The target is a bacterial antitoxin of the HicB family, part of a type II toxin-antitoxin system. Its site comprises an exposed strand, a neighboring helix and surrounding loops.

Target sequence: MGTLKYKRYEGTAEVDMDRCVCRGKILFINDLVIYEAESPAALKKAFEEAVDDYIETCAELGREPKKPLKGQFNVRISPELHKDASLRAIHDGITLNELVGKAISAFVHSGAEVNYNYHYVSVAQSDNNFNTWLSSPYTGTQFFEGTAHATAN

Starting minibinder, 92 residues: NNPGGSGTAWLRIRGGYLSFLVIYDGKQFRVYRVPRPSLSEDQKLERFLEILREEYELLDPEEEDERELRNAVGVAIRALEEIIEERRRRAQ

Folding the sequences together gives this model.
């Protein structure tokens, strides 16, 4: 699967066959930037506009756009897998971190067989309780809720 | 972890596109979506909510880099739910 590229950002390009739309999101940043369109050409434009808007918004707010991945991340695995991986690292004379790196590399670069057959259960579940931590001003005027009224730019 | 954090969310239309801006705990987050011309405003809002919920479930609350983003997406979800519910009441 290829990615869209624009101004050093990458984004996904996927087709949702059930809804007959194209959609994607900007990768490798700790912000959520998504875009959707009715055709591949429109999706490419939506992606580029999303990138430009993201950069502009960062500038308006006096913030740096988020940078790409640093090679550091956390992963959650079952206790059994954690134990097995730790024992294997000891056996091989390497750290667990090294073992995980080798395992990720092997999987990513092999690509031979990917068993990916149990993510169909998609249930919109409960959200965090919105009430307990939301309060702040914004731009000198408290503004929590917008409408669909256009503020065209 | 809610005690020290705060968040503000707002929805705007920009250049014909629907977008959601969230600032949570000093960090900014942007959700940007190209509107589909065939959808009504209510249909666009519902689709946007669906997308946010999917992303919320994919983000890991115990992964440091994802936790704050997940909380910000949660703020956006609740704000959007309130907007949708208010619009539903006015349509009665």
């Amino acid at each position: 699967m290829g990615t869209l590229k624009y101004k050093r950002y990458e984004g996904t390009a996927e087709v949702d066959m059930d809804r007959c739309v194209c959609r994607g999101k900007i990768l490798f940043i700790n912000d959520l930037v998504i875009y959707e369109a009715e055709s591949p050409a429109a999706l490419k434009k939506a992606f580029e506009e999303a990138v430009d808007d993201y950069i502009e918004t960062c500038a308006e707010l006096g913030r740096e756009p988020k940078k790409p991945l640093k090679g550091q991340f956390n992963v959650r695995i079952s206790p059994e897998l954690h134990k097995d991986a730790s024992l294997r690292a000891i056996h091989d004379g390497i750290t667990l971190n090294e073992l995980v790196g080798k395992a990720i590399s092997a999987f990513v670069h092999s690509g031979a067989e990917v068993n990916y057959n149990y993510h169909y259960v998609s249930v919109a579940q409960s959200d965090n309780n919105f009430n307990t931590w939301l309060s702040s001003p914004y731009t000198g005027t408290q503004f929590f809720e917008g409408t669909a009224h256009a503020t065209a730019n | 972890n809610n005690p020290g954090g705060s968040g503000t969310a707002w929805l705007r239309i920009r250049g014909g596109y629907l977008s959601f801006l969230v600032i949570y705990d000093g960090k900014q987050f942007r959700v940007y979506r190209v509107p589909r011309p065939s959808l009504s405003e209510d249909q666009k809002l519902e689709r946007f909510l669906e997308i946010l919920r999917e992303e919320y479930e994919l983000l890991d609350p115990e992964e440091e880099d994802e936790r704050e983003l997940r909380n910000a997406v949660g703020v956006a979800i609740r704000a959007l739910e309130e907007i949708i519910e208010e619009r539903r009441r006015r349509a009665q």

The binder's third strand pairs with the target strand around Ile34. All structures and binding changes here come from computational prediction, and none is measured experimentally. Each variant is built on, and compared with, the best design so far, called the incumbent.

## Variant 1: Two lysines

What does p.Tyr17Lys/p.Tyr32Lys do? It is predicted to impair binding, so the start remains the incumbent. Binder Tyr17 hydrogen-bonds to target Glu49, while binder Tyr32 rests on target Ala50 and pairs backbones with Ile34. The variant cannot be placed reliably, leaving the lysines' contacts unknown.

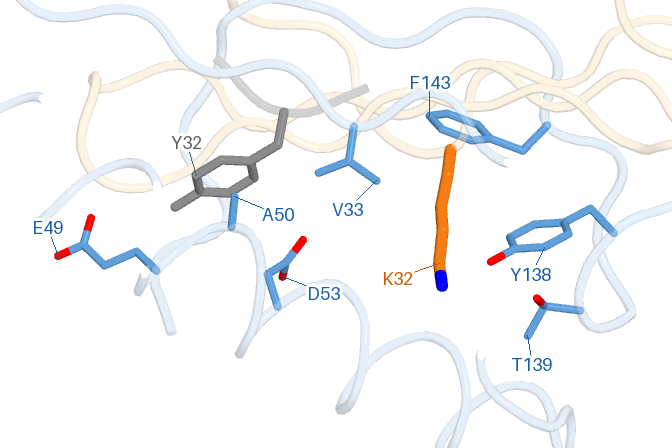
Substitution p.Tyr32Lys, overlaid on the earlier pose near target Ala50 and Asp53, with the old side chain gray, the new orange and target residues blue. Throughout, dashed lines are the polar contacts of just the one model drawn; some don't hold up in repeat predictions, and the text doesn't count them.

## Variant 2: Positions 30 and 75

How does p.Arg30Leu/p.Val75Tyr fare? Predicted affinity rises sharply, and both substitutions carry forward. In the binder's third strand, Arg30 forms a salt bridge with target Asp53. Leucine instead nestles against target Tyr54, Thr57, Leu61 and Arg63, and its backbone hydrogen-bonds to Asp31 and Leu32 as the binder shifts. Burying a nonpolar side chain and extending the strand pairing plausibly help. Binder position 75 makes no lasting contact either way, but this variant cannot separate the two substitutions.

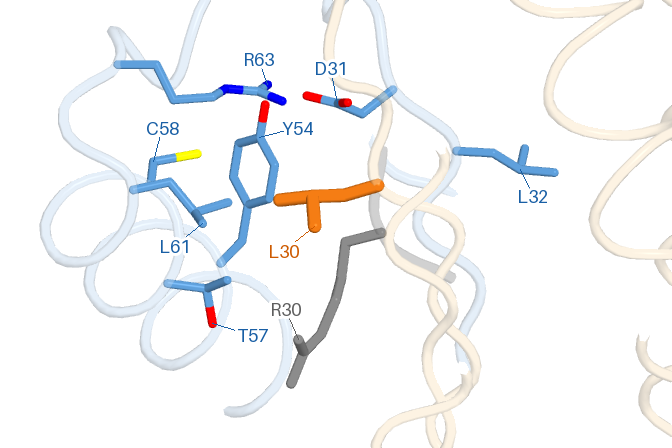
Substitution p.Arg30Leu among target Leu32, Tyr54, Thr57 and Leu61.

## Variant 3: The first helix

What follows from p.Glu50Leu/p.Leu52Arg? The pair is predicted to be severely damaging and is dropped. Leucine cannot keep binder Glu50's salt bridge to target Arg19, and arginine puts a charge where binder Leu52 grazes target Leu32. Either could be responsible, since no dependable arrangement emerges for the variant.

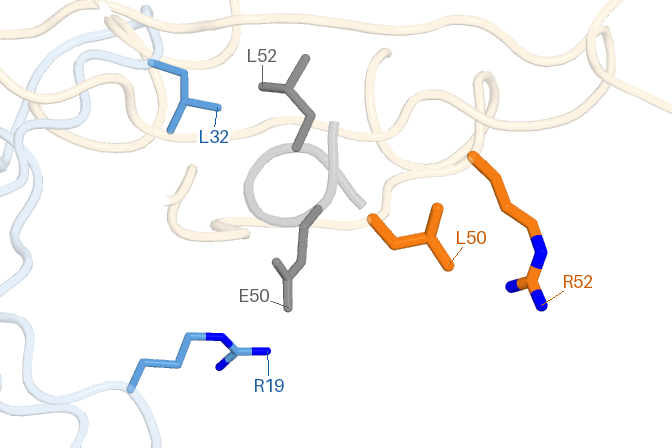
Substitutions p.Glu50Leu/p.Leu52Arg, overlaid on the earlier pose with target Arg19 and Leu32.

## Variant 4: Arginine to phenylalanine

How does the third strand take p.Arg33Phe? The variant is a better predicted binder and becomes the incumbent. A salt bridge to target Glu36 gives way to packing against target Ile34, suggesting that covering this nonpolar side chain is worth more than the charge pair. The binder also repositions, bringing its Trp10 against target Phe143.

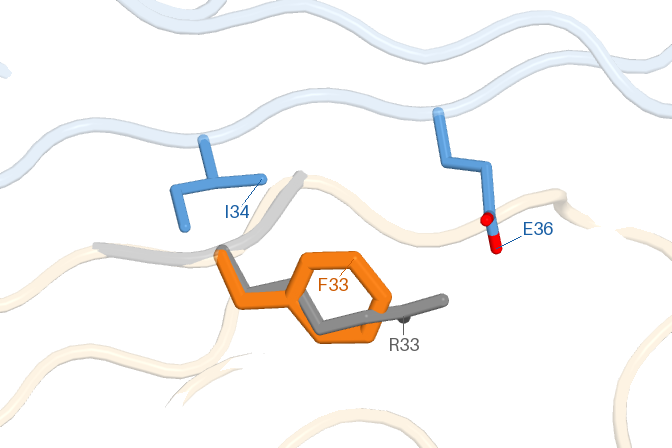
Substitution p.Arg33Phe beside target Ile34 and Glu36, with the old binder overlaid on the new pose.

## Variant 5: Two lysines again

What does p.Tyr17Lys/p.Tyr32Lys do in this incumbent? Here it is predicted to improve binding, and both lysines stay. Binder Lys17 loses tyrosine's hydrogen bond to target Glu49 but still lies against Asp53. Binder Lys32 preserves backbone pairing with target Leu32 and Ile34, and forms a salt bridge with Asp53.

The same pair underperforms in silico in variant 1, so context matters. One possible reason is that replacing binder Arg30 frees target Asp53 for another positive partner.

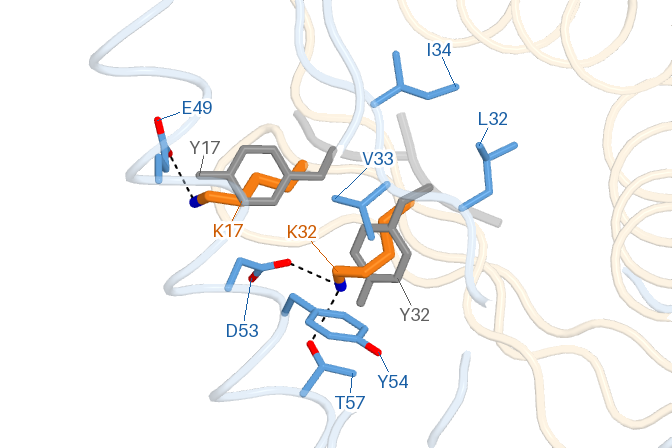
Substitutions p.Tyr17Lys/p.Tyr32Lys with target Ile34, Glu49, Asp53 and Thr57.

## Variant 6: After the third strand

What is the effect of p.Arg36Ile/p.Ser38Asp? Predicted affinity hardly moves, and the incumbent stands. In this binder loop, Ile36 retains packing against target Val21 and Glu36 through Glu38 but loses the Glu36 salt bridge. Binder Asp38 replaces a hydrogen bond to target Glu38 with a nearby like charge. The retained packing may matter more than these polar contacts.

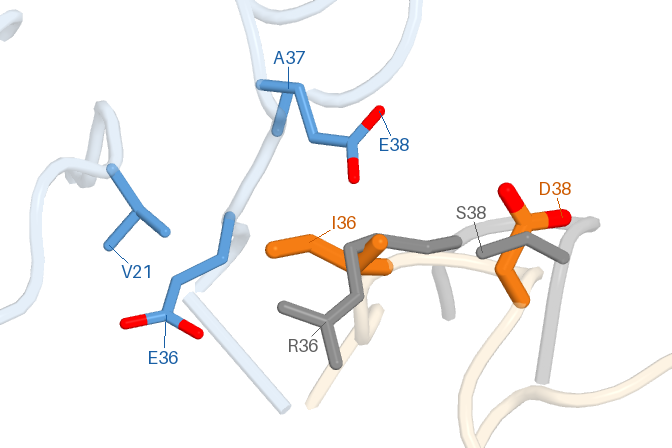
Substitutions p.Arg36Ile/p.Ser38Asp near target Val21, Glu36 and Glu38.

## Variant 7: Phenylalanine to valine

How does p.Phe33Val compare? It underperforms in silico, so phenylalanine stays. Binder Phe33 spans target Ile34 and Glu36, whereas valine reaches only Ile34. Nonpolar character alone seems insufficient, and the ring's breadth probably counts.

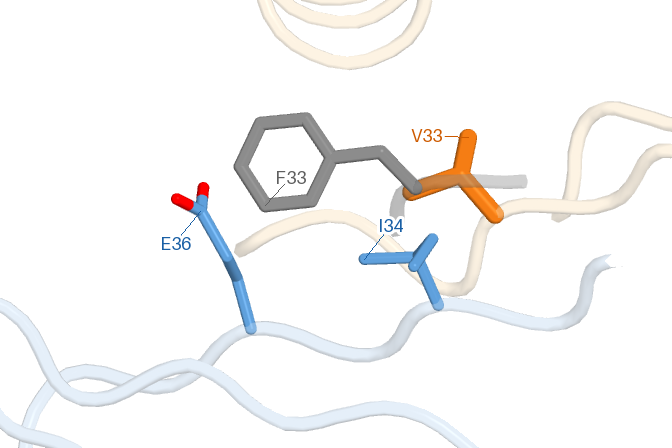
Substitution p.Phe33Val beside target Ile34 and Glu36.

## Variant 8: Positions 11 and 75

What comes of p.Leu11Met/p.Tyr75Val? The pair is predicted to be tolerated, without displacing the incumbent. In the binder's first strand, methionine, like leucine, only brushes the target loop around Phe143. Valine gives up binder Tyr75's faint contact with target Ser136 and Pro137. Both positions appear peripheral.

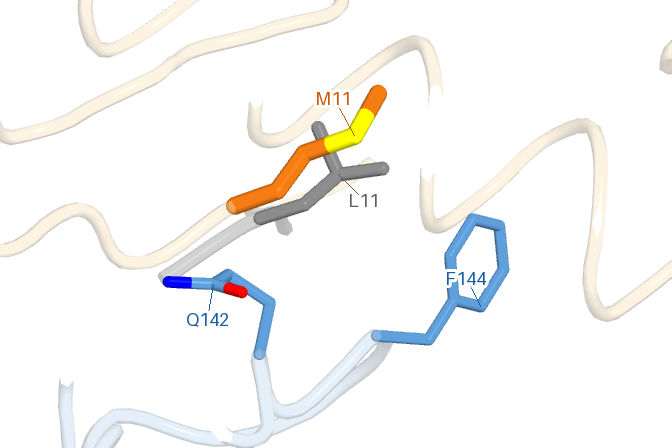
Substitution p.Leu11Met near target Gln142 and Phe144.

## Variant 9: Positions 2 and 70

Does p.Asn2Gln/p.Arg70Glu alter anything? Predicted affinity stays level, and neither substitution is kept. Binder Asn2 skims target Ala152, while glutamine finds no regular partner. Binder position 70, in the second helix, has none with either charge, which probably explains the indifference.

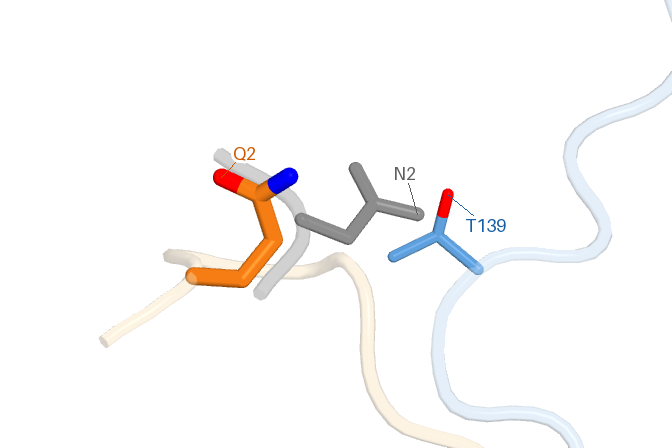
Substitution p.Asn2Gln with target Thr139, the old binder overlaid on the new pose.

## Variant 10: Exchanging aromatics

Where does p.Trp10Tyr/p.Tyr56Phe rank? It roughly matches the incumbent in silico and is set aside. Binder Trp10 lies against target Gln142, Phe143, Phe144 and His149, while tyrosine merely grazes His149. Binder position 56 loses a light touch on target Trp133. These loop contacts apparently contribute little.

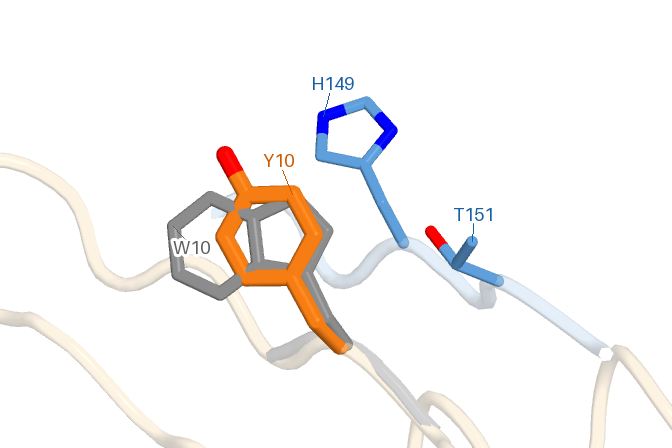
Substitution p.Trp10Tyr near target His149 and Thr151, the old binder overlaid on the new pose.

## Variant 11: Tyrosine to glutamate

What does p.Tyr75Glu do alone? It is predicted to be tolerated, and the incumbent remains. Glutamate loses the glancing contact with target Ser136 and Pro137. Binder Tyr75 thus looks dispensable, which points to binder Leu30 as the likely source of variant 2's gain.

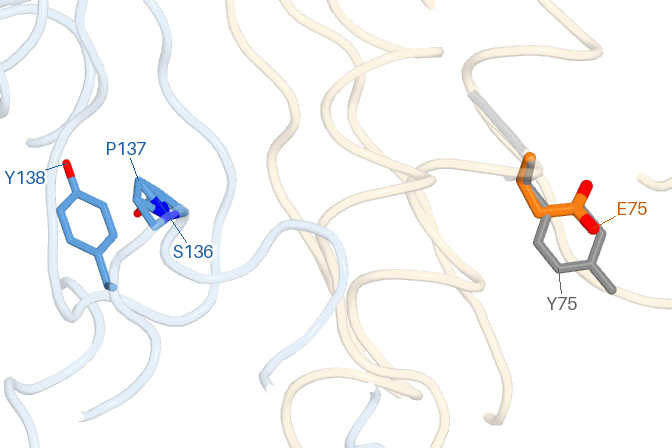
Substitution p.Tyr75Glu near target Ser136, Pro137 and Tyr138.

## Variant 12: Positions 33 and 36

How does p.Phe33Tyr/p.Arg36Ile perform? It is a comparable predicted binder and is not adopted. Binder Tyr33 covers target Ile34 and Glu36 and adds a hydrogen bond to the latter, while binder Ile36 again keeps its packing without the salt bridge. This fits a preference for a ring at binder position 33, though opposing effects could cancel.

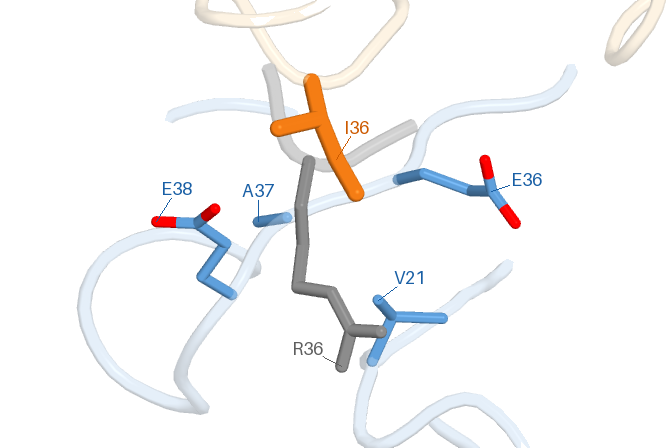
Substitution p.Arg36Ile with target Val21, Glu36, Ala37 and Glu38.

## Variant 13: Positions 61 and 71

What happens with p.Pro61Ala/p.Asn71Ile? Predicted affinity is essentially unchanged, and the incumbent holds. These binder positions, in a loop and the second helix, have no persistent target contact before or after.

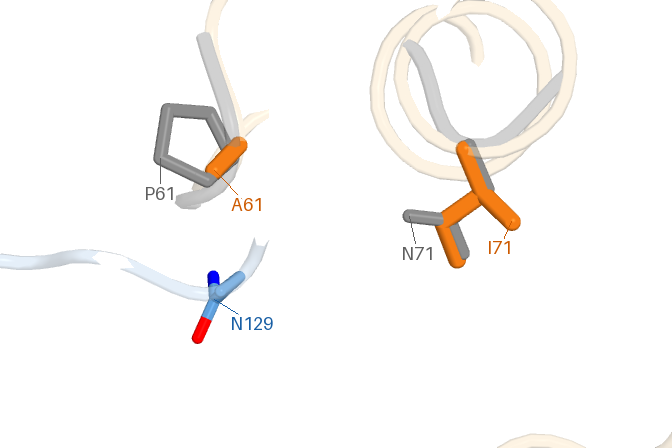
Substitutions p.Pro61Ala/p.Asn71Ile with target Asn129, the old binder overlaid on the new pose.

## Variant 14: One in each helix

What about p.Ile51Leu/p.Tyr75Val? The variant performs on a par in silico and is left behind. Binder Leu51 meets target Arg23 and Ile34 just as isoleucine does, so either nonpolar shape seems to fit. Binder Val75 only skims target Ala150.

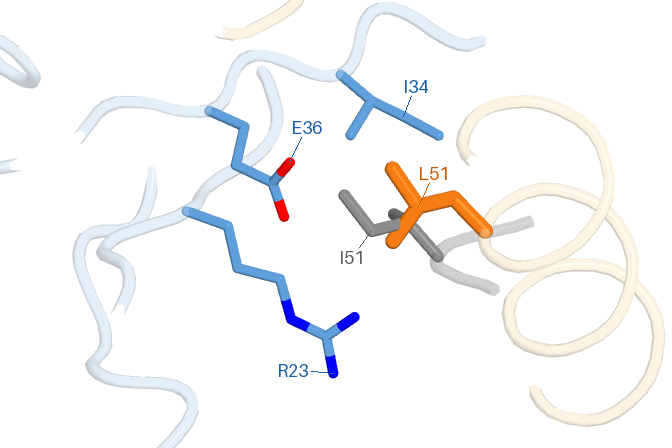
Substitution p.Ile51Leu beside target Arg23, Ile34 and Glu36.

## Variant 15: Positions 10 and 74

How does the design respond to p.Trp10Ile/p.Gly74Tyr? The pair is predicted to be neutral and is not retained. Binder Ile10 loses tryptophan's packing around target Phe143, and binder Tyr74 lacks glycine's marginal contact with target Leu134. As in variant 10, the tryptophan appears optional.

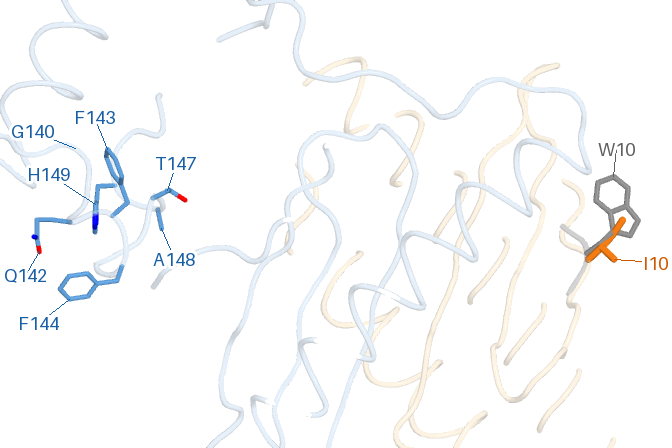
Substitution p.Trp10Ile with target Gln142, Phe143, Phe144 and His149.

## Variant 16: Tyrosine to methionine

What results from p.Tyr56Met? Predicted affinity is about the same, leaving the incumbent in place. The binder's first helix loses a faint contact with target Trp133, presumably too slight to matter.

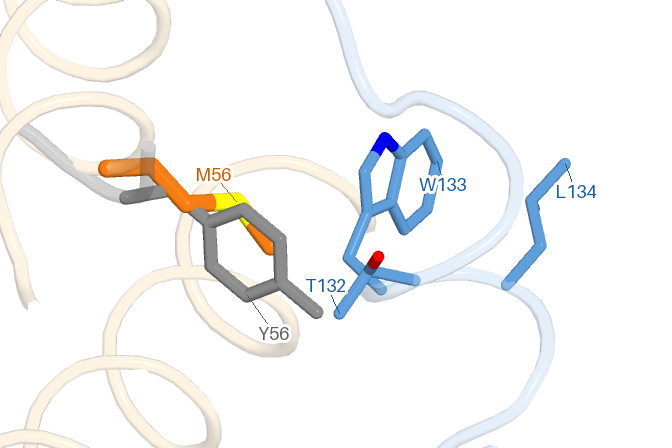
Substitution p.Tyr56Met near target Thr132, Trp133 and Leu134.

## What this target wants

The best design is variant 5, a far better predicted binder than the start. It carries p.Tyr17Lys/p.Arg30Leu/p.Tyr32Lys/p.Arg33Phe/p.Val75Tyr.

Final sequence: NNPGGSGTAWLRIRGGKLSFLVIYDGKQFLVKFVPRPSLSEDQKLERFLEILREEYELLDPEEEDERELRNAVGYAIRALEEIIEERRRRAQ

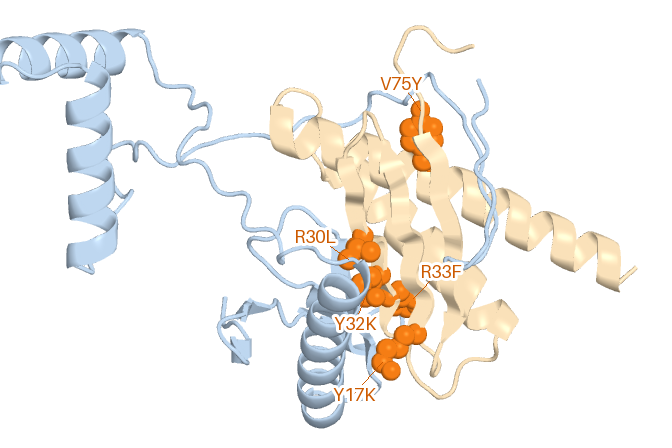
The final complex, with the target pale blue, the binder pale orange and side chains that differ from the start as orange spheres.

The predictions favor a binder strand, positions 30 to 34, paired along target Leu32 to Glu36. On that strand they favor leucine at 30, facing target Tyr54 and Leu61, and an aromatic ring at 33, covering target Ile34. Binder lysines at 17 and 32, near target Asp53, are favored as a pair, but only in the design that already carries the other substitutions.

The binder's first helix flanks this core in the model, with a nonpolar residue at 51 and glutamates at 50, 54 and 55 meeting target Arg19, Arg23 and Lys25. Binder positions 10, 36, 56 and 75 accept the alternatives tried. The predictions argue against arginine at binder position 30, arginine or valine at 33, and leucine at 50 combined with arginine at 52.